The target is the CRISPR system Cms protein Csm2.

Target sequence: MSNSMSIEDVKRDISTLEKLSDLEVKKYADTGGYADIIAQANKNLKTTQLRKFFGAIRNMEKNASSWENIEADFYLLKPQLANARGRDLIPKGFYDIMMSIMDKVDRGDDKEKLENFRVFVSFLESIVAYHKFYTS

Starting binder sequence: PTRRERREFLRFIKNFFAVVDVNKYLYGIPDSEIRRVKREALENEDPDAAVALVVAFLRKNGMDRLADAVLEKYEKLLERQRRRRQ

Computed backbone of the complex, before any changes:
Amino acid sequence: MSNSMSIEDVKRDISTLEKLSDLEVKKYADTGGYADIIAQANKNLKTTQLRKFFGAIRNMEKNASSWENIEADFYLLKPQLANARGRDLIPKGFYDIMMSIMDKVDRGDDKEKLENFRVFVSFLESIVAYHKFYTS
Amino acid sequence: PTRRERREFLRFIKNFFAVVDVNKYLYGIPDSEIRRVKREALENEDPDAAVALVVAFLRKNGMDRLADAVLEKYEKLLERQRRRRQ
């Protein structure tokens, strides 16, 4: 019997978090973890779209000494992702899970929000790695 | 193997090591060990031997699920290449 989580299980687990920094690295980075499951569920996501989204976030990280420095750029990610979804450039499943994760970033005070953002970057790095593996 | 098949295999190995890299702290794997094994795998002219080396490395480090995953993905790559020859 498989112990695999479904993408629905991942969405439920994310939805129950109060803030993203509550999420342990083992849960999202390990094989069979959230990033692995998200990548497997979204093999039809084109690598150019994933790299574009991740690239924007890596650029924000360069200036992430404080939440104030990245706050505007973070909130602009949501309409950018919605536009890509509306133009059918990304799968609905990817859009939905990214919105759920991002909802847990702007939680708590500014120090906590910055910690959440760092987890968001690390989580997305894991998604990119597994996605490259599965689509190669 | 053809030049295309060799390039596909090298890309497979490179992309796989991105997964190893995001897990290195969880499993306590030094960067130098990852670089050494990756280099040895990429330089090996026999893809079966290269994969065996990667699998041994993964199992040594307690990454049995990932070792199984790399073997499964490699078998799919070989089947795709074999079908193209026919």

Nothing here has been measured at the bench: the structures and the effects on binding are all computed predictions.

## Trial 1: V19F

Q: Val19, in the binder's first helix, sits against the target's Ala129, Tyr130 and Phe133. What does V19F do?

A: Computed binding goes down sharply, and the binder can no longer be placed reliably on the target. A phenyl ring probably needs more room than these residues leave.

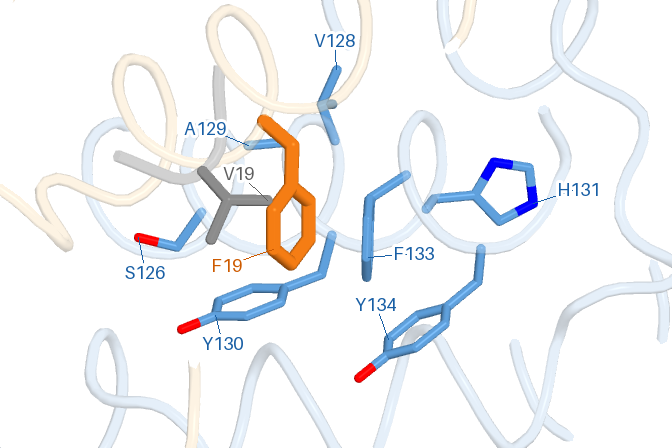
V19F laid onto the earlier design's pose, with the old side chain gray, the new one orange, and target residues including Ala129, Tyr130 and Phe133 blue. Here and below, any dashes link polar atoms that lie close in one sampled model; the text counts only contacts that most of the models share.

## Trial 2: V19I

Q: V19I adds a single carbon to the same valine. How does that compare with the starting design?

A: The change is predicted to be tolerated, with no clear gain, so valine stays. Ile19 touches the same target residues, Ala129, Tyr130 and Phe133. The site seems to accept a little extra volume in a branched aliphatic side chain.

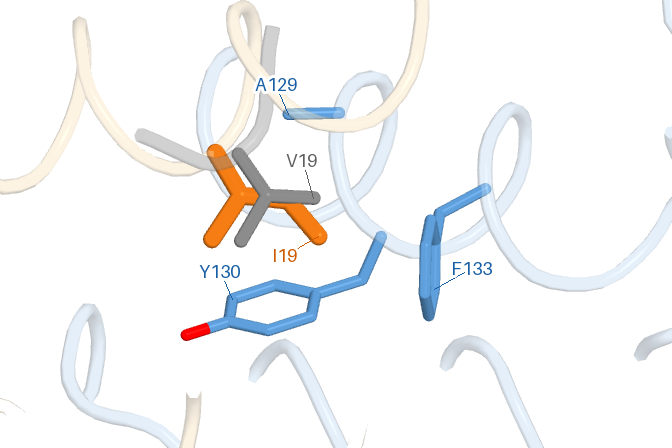
V19I beside the target's Ala129, Tyr130 and Phe133.

## Trial 3: F16Y+A69S

Q: The binder's Phe16, in helix 1, rests on the target's Phe133, which Ala69 of binder helix 4 only grazes. What follows from F16Y+A69S?

A: The variant is predicted to bind far more weakly, and no dependable complex emerges. Each change adds a hydroxyl near a nonpolar ring, where it may lose water without finding a hydrogen-bond partner. Either or both could be responsible.

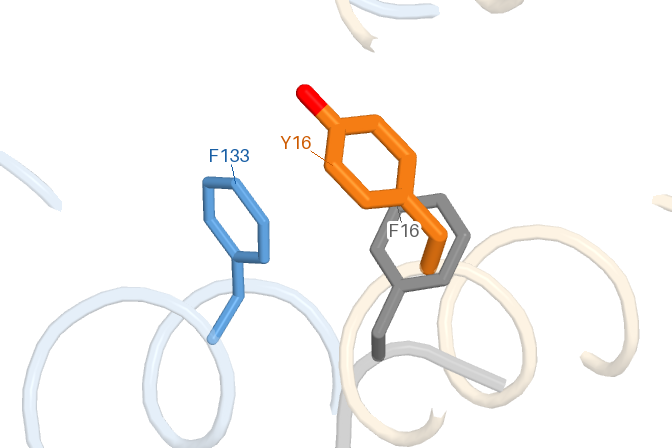
F16Y with the target's Phe133.

## Trial 4: V22H

Q: Further along helix 1, the binder's Val22 meets the target's Ser126 and Ala129. How does V22H fare?

A: It is predicted to be highly damaging, leaving the binding mode uncertain. Those small target side chains probably let the helices approach closely, with little space for a larger, polar ring.

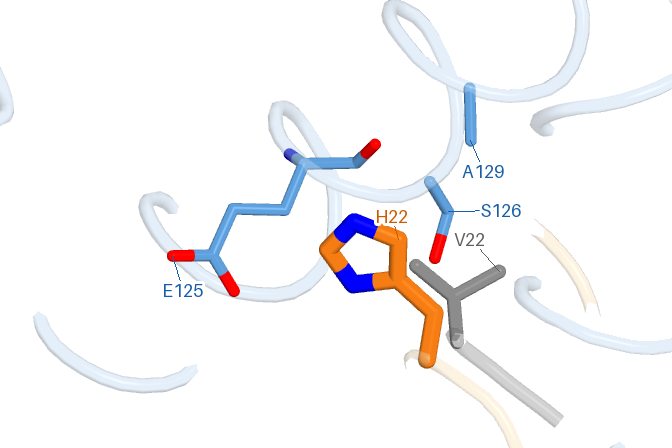
V22H near the target's Glu125, Ser126 and Ala129.

## Trial 5: N23Y

Q: Asn23 in binder helix 1 hydrogen-bonds to the target's Tyr130 and to the backbone of its Ala29. What happens with N23Y?

A: The change is computed to be strongly unfavorable, with no trustworthy arrangement of the two chains. Tyrosine can hydrogen-bond too, but its hydroxyl lies beyond a bulky ring that probably does not fit here.

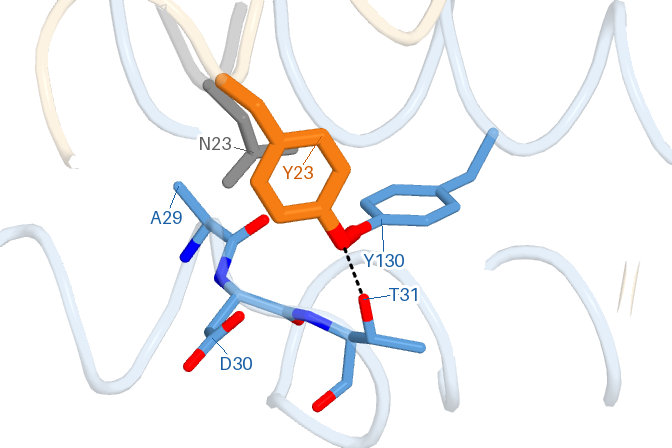
N23Y among the target's Ala29, Asp30, Thr31 and Tyr130.

## Trial 6: L26K

Q: The binder's Leu26, also in helix 1, lies against the target's Lys26 and Asp30. What would you expect from L26K?

A: Computed binding drops steeply, and the binder's position becomes unclear. Although a lysine could pair with the target's Asp30, losing leucine's nonpolar surface and bringing a positive charge near the target's Lys26 may matter more.

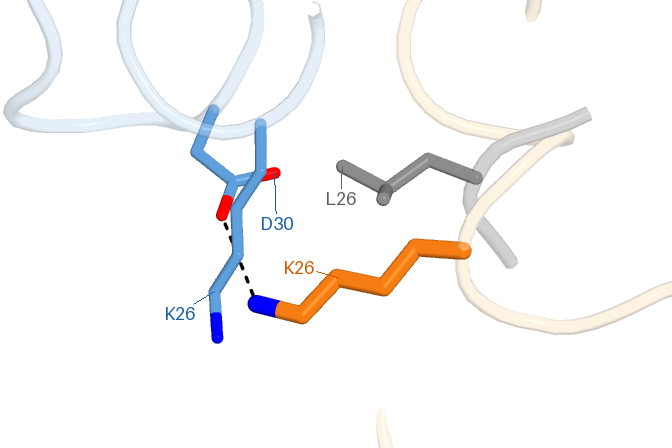
L26K next to the target's Lys26 and Asp30.

## Trial 7: A69R

Q: Ala69 in binder helix 4 hardly reaches the target's Phe133. What does A69R do?

A: This variant is predicted to bind far more tightly and becomes the best design so far, so A69R is carried forward. Arg69 lies along the target's Thr31, forms a salt bridge with its Asp36 and hydrogen-bonds to its Tyr134. Arginine's length apparently brings in polar partners that alanine cannot reach. Elsewhere, binder Val22 gains contact with target Glu125, and binder Lys76 comes near the like charge of target Lys43.

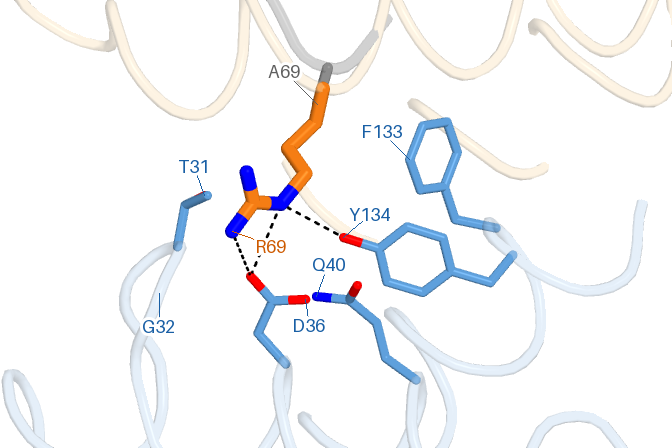
A69R with target residues including Thr31, Asp36, Phe133 and Tyr134.

## Trial 8: V19F with Arg69 present

Q: The binder's Val19 still faces the target's Ala129, Tyr130 and Phe133. How does V19F fare in this background?

A: It is again predicted to impair binding severely, and the complex is poorly defined. The contacts added on helix 4 seem unable to offset crowding on helix 1.

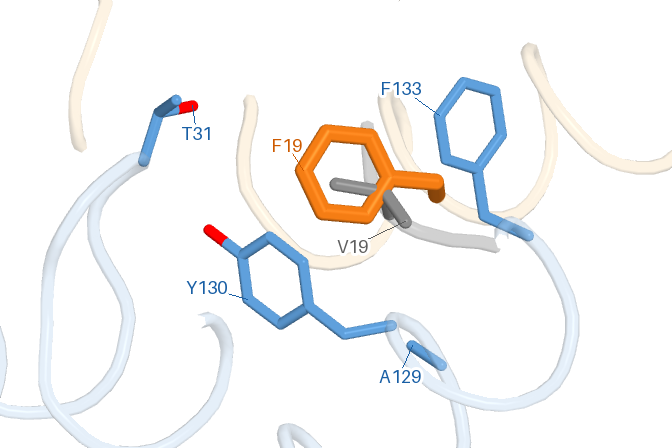
V19F with the target's Thr31, Ala129, Tyr130 and Phe133.

## Trial 9: F16E

Q: F16E replaces the binder ring that touches the target's Phe133 with an acid. Which way does computed binding move?

A: It goes far down, and the prediction gives no reliable placement. Burying a carboxylate against an aromatic ring probably costs hydration and offers little in return.

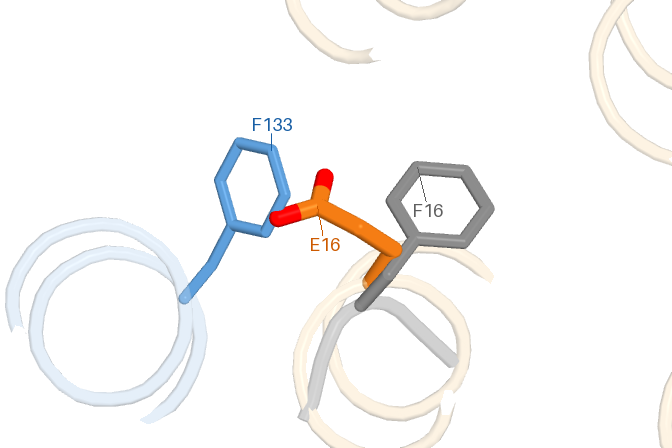
F16E laid onto the earlier design's pose, beside the target's Phe133.

## Trial 10: V70H

Q: Val70 in binder helix 4 just brushes the target's Phe133. What comes of V70H?

A: The variant is predicted to bind more weakly. His70 makes no consistent target contact, binder Phe12 loses touch with target Phe133, and binder Lys73 no longer rests against target Tyr134. The polar ring may unsettle the packing around these aromatic residues.

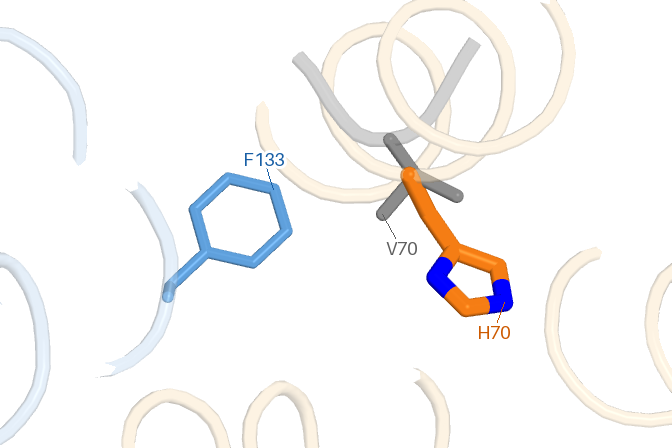
V70H near the target's Phe133.

## Trial 11: L26Q

Q: L26Q puts a neutral amide where the binder's leucine meets the target's Lys26 and Asp30. What is the effect?

A: It is predicted to impair binding. Gln26 keeps the contact with target Lys26 but loses the one with Asp30. Since both lysine and glutamine fall short, leucine's branched, nonpolar shape probably matters, beyond any question of charge.

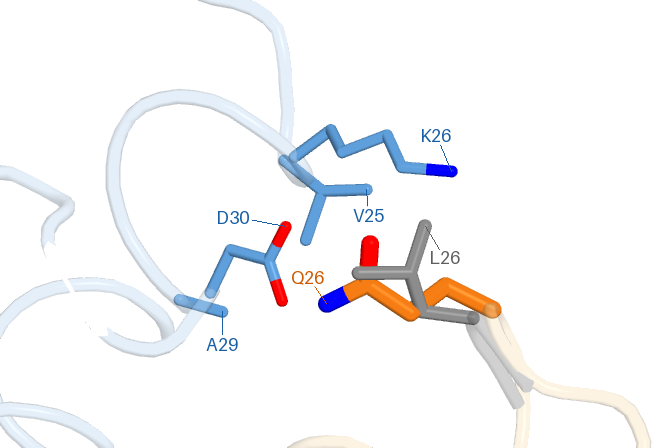
L26Q with the target's Val25, Lys26, Ala29 and Asp30.

## Trial 12: N23V

Q: The binder's Asn23 hydrogen-bonds to the target's Ala29 backbone and Tyr130. How does N23V compare?

A: Computed binding stays about level, and asparagine is retained. Val23 gives up those bonds and leans on the target's Asp30, while other contacts shift: binder Leu66 gains target Thr31, for example, and binder Ala18 loses target Ala129. Taken with N23Y, this suggests that compact size matters more here than hydrogen bonding.

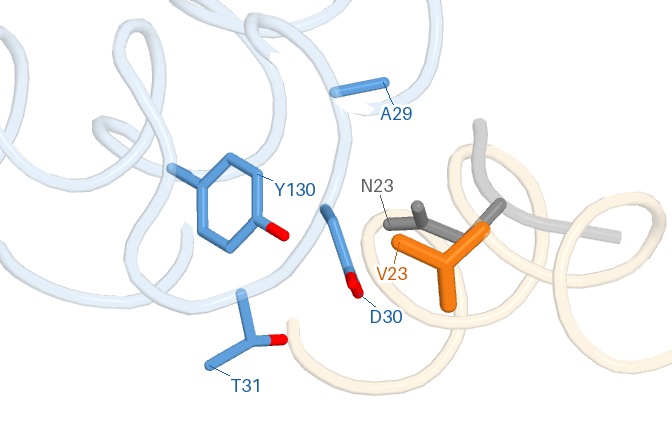
N23V among the target's Ala29, Asp30, Thr31 and Tyr130.

## Trial 13: N23Y+L66K

Q: Binder Asn23 links to target Ala29 and Tyr130, while Leu66 in binder helix 4 grazes target Thr31. What about N23Y+L66K?

A: The pair is computed to be very unfavorable and yields no credible complex. N23Y was already predicted to be highly damaging alone, so this says little about lysine at position 66.

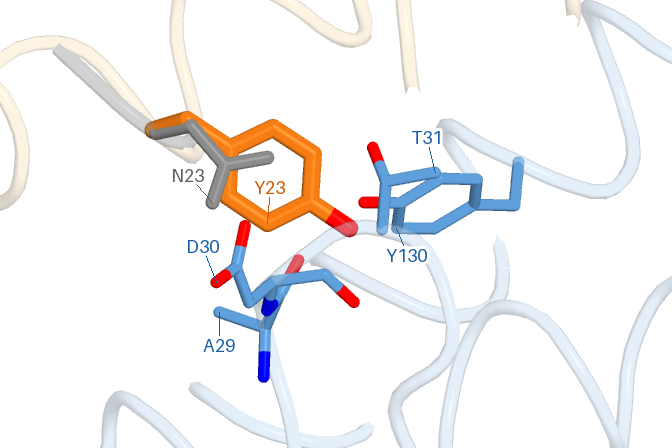
N23Y laid onto the earlier design's pose, with the target's Ala29, Asp30, Thr31 and Tyr130.

## Trial 14: R11F+V19A

Q: In binder helix 1, Arg11 skims the target's Ser136, and Val19 contacts the target's Ala129, Tyr130 and Phe133. What does R11F+V19A do?

A: This variant is predicted to bind much more weakly, with its placement in doubt. Alanine may leave a gap that valine fills, though its effect cannot be separated from that of R11F.

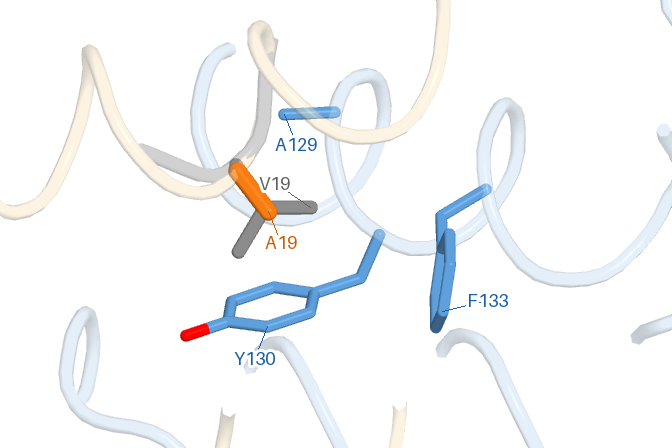
V19A beside the target's Ala129, Tyr130 and Phe133.

## Trial 15: D31S

Q: The binder's Asp31, in helix 2, has no persistent contact with the target. What do you expect of D31S?

A: Computed binding goes down. Ser31 does not engage the target either, and binder Lys76 is no longer close to target Lys43, which should if anything ease repulsion. The contacts do not explain this result.

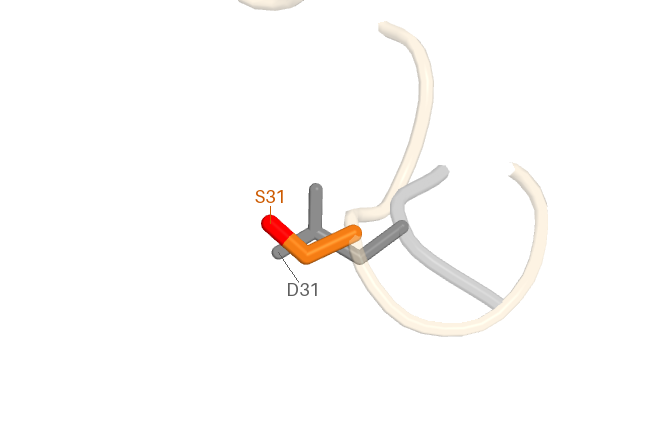
D31S, with no target residue near enough to be drawn.

## Trial 16: A18Y+V19F

Q: Ala18 in binder helix 1 touches the target's Ala129, as does its neighbor Val19, which also meets target Tyr130 and Phe133. How does A18Y+V19F fare?

A: It is predicted to be severely damaging, and no clear binding mode remains. Two rings probably overcrowd this spot, but V19F could account for the loss by itself.

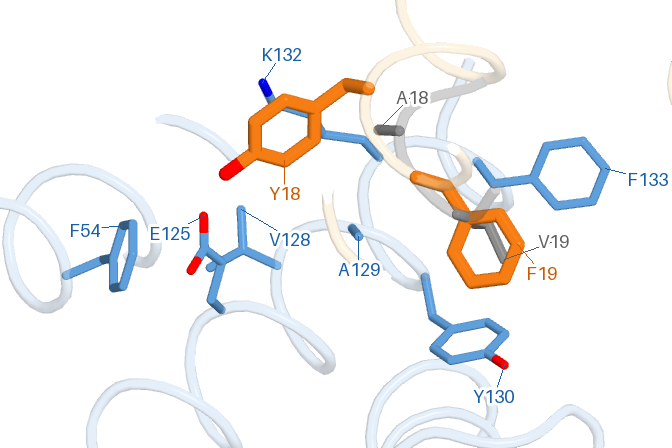
A18Y+V19F with target residues including Ala129, Tyr130, Lys132 and Phe133.

## Trial 17: L66F+K73Q

Q: In binder helix 4, Leu66 grazes target Thr31, while Lys73 lies against target Phe133 and Tyr134 and hydrogen-bonds to the target backbone at Tyr134 and Ser136. What follows from L66F+K73Q?

A: The pair is predicted to improve binding, and both changes join A69R in the best design so far. Phe66 settles against target Thr31 and Phe133, and Gln73 still touches target Phe133 and Tyr134 without the backbone bonds. Binder Val70 now contacts Phe133 as well, and binder Arg80 hydrogen-bonds to the backbone of target Ser136. Fuller enclosure of Phe133 is a plausible reason, but neither change can be credited alone.

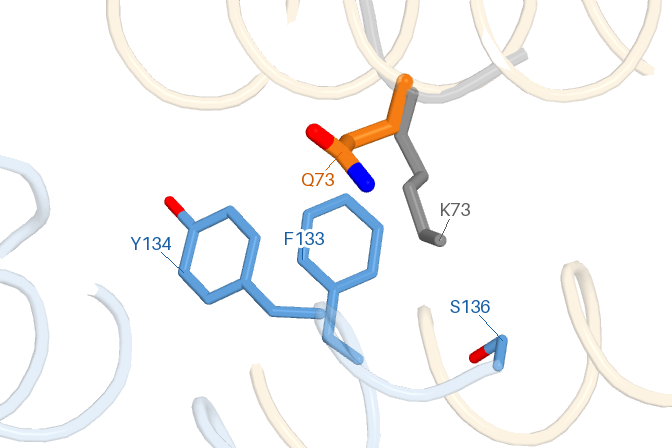
K73Q with the target's Phe133, Tyr134 and Ser136.

## Trial 18: F16V

Q: The binder's Phe16 still rests on the target's Phe133. What happens with F16V?

A: Computed binding goes up, and the change is kept. Val16 maintains the contact with Phe133. It stays nonpolar, unlike glutamate or the hydroxyl of tyrosine, and its smaller size may fit better now that binder Phe66 shares the same target ring.

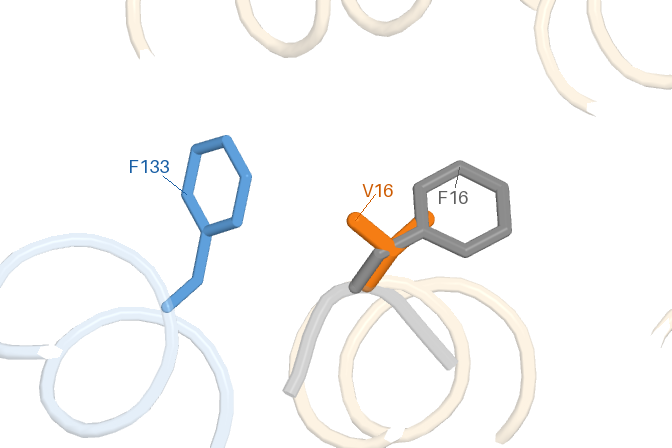
F16V beside the target's Phe133.

## Trial 19: N15G

Q: Asn15 in binder helix 1 touches the target's Lys132 and Ser136, hydrogen-bonding to Ser136 and to the Lys132 backbone. What does N15G do?

A: It is predicted to be tolerated without clear benefit, so asparagine stays. Gly15 only skims target Ala129, Lys132 and Phe133. Among other shifts, binder Arg11 gains contact with target Ser136 and binder Phe12 with target Phe133, which may offset the lost bonds.

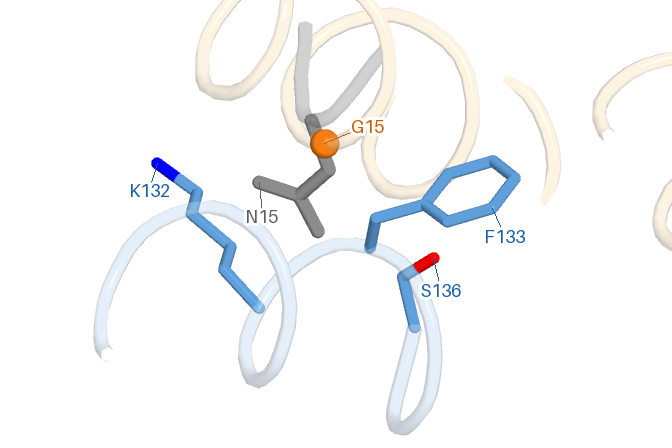
N15G near the target's Lys132, Phe133 and Ser136.

## What this target wants

The best design overall carries F16V+L66F+A69R+K73Q and is predicted to bind far more tightly than the start, with a confidently modelled interface.

Final binder sequence: PTRRERREFLRFIKNVFAVVDVNKYLYGIPDSEIRRVKREALENEDPDAAVALVVAFLRKNGMDRFADRVLEQYEKLLERQRRRRQ

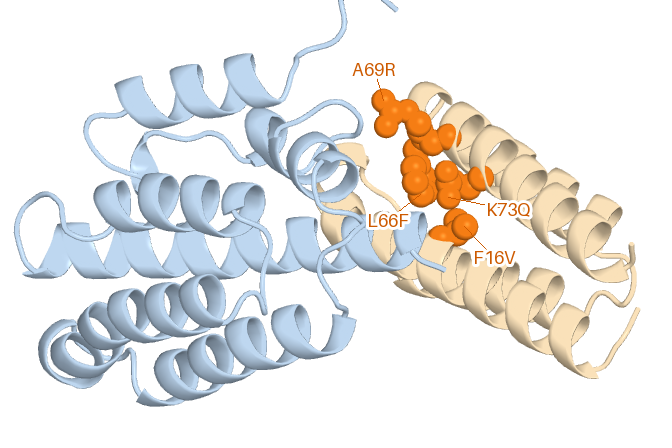
The whole final complex, with the target pale blue, the binder pale orange and the side chains that differ from the start as orange spheres.

The predictions favor an interface carried by binder helices 1 and 4. On helix 1 they favor aliphatic side chains of modest size: valine at 16 against target Phe133, valine or isoleucine at 19 and valine at 22 around target Ala129, and leucine at 26 against target Lys26 and Asp30. Position 23 accepts asparagine or valine, and 15 accepts asparagine or glycine, so their hydrogen bonds appear replaceable.

On helix 4 they favor reach. Arginine at 69, engaging target Asp36 and Tyr134, gives the largest predicted gain, and Phe66 and Gln73 are favored as a pair, joining Val70 around target Phe133. The binder's Tyr27 and Arg65 also make polar contacts with target Asp30, but their importance is untested.

The predictions disfavor rings at binder positions 19, 22 and 23, an acid at 16, lysine or glutamine at 26, and histidine at 70. They also disfavor serine in place of the binder's Asp31, so a position outside the interface is not necessarily free to change.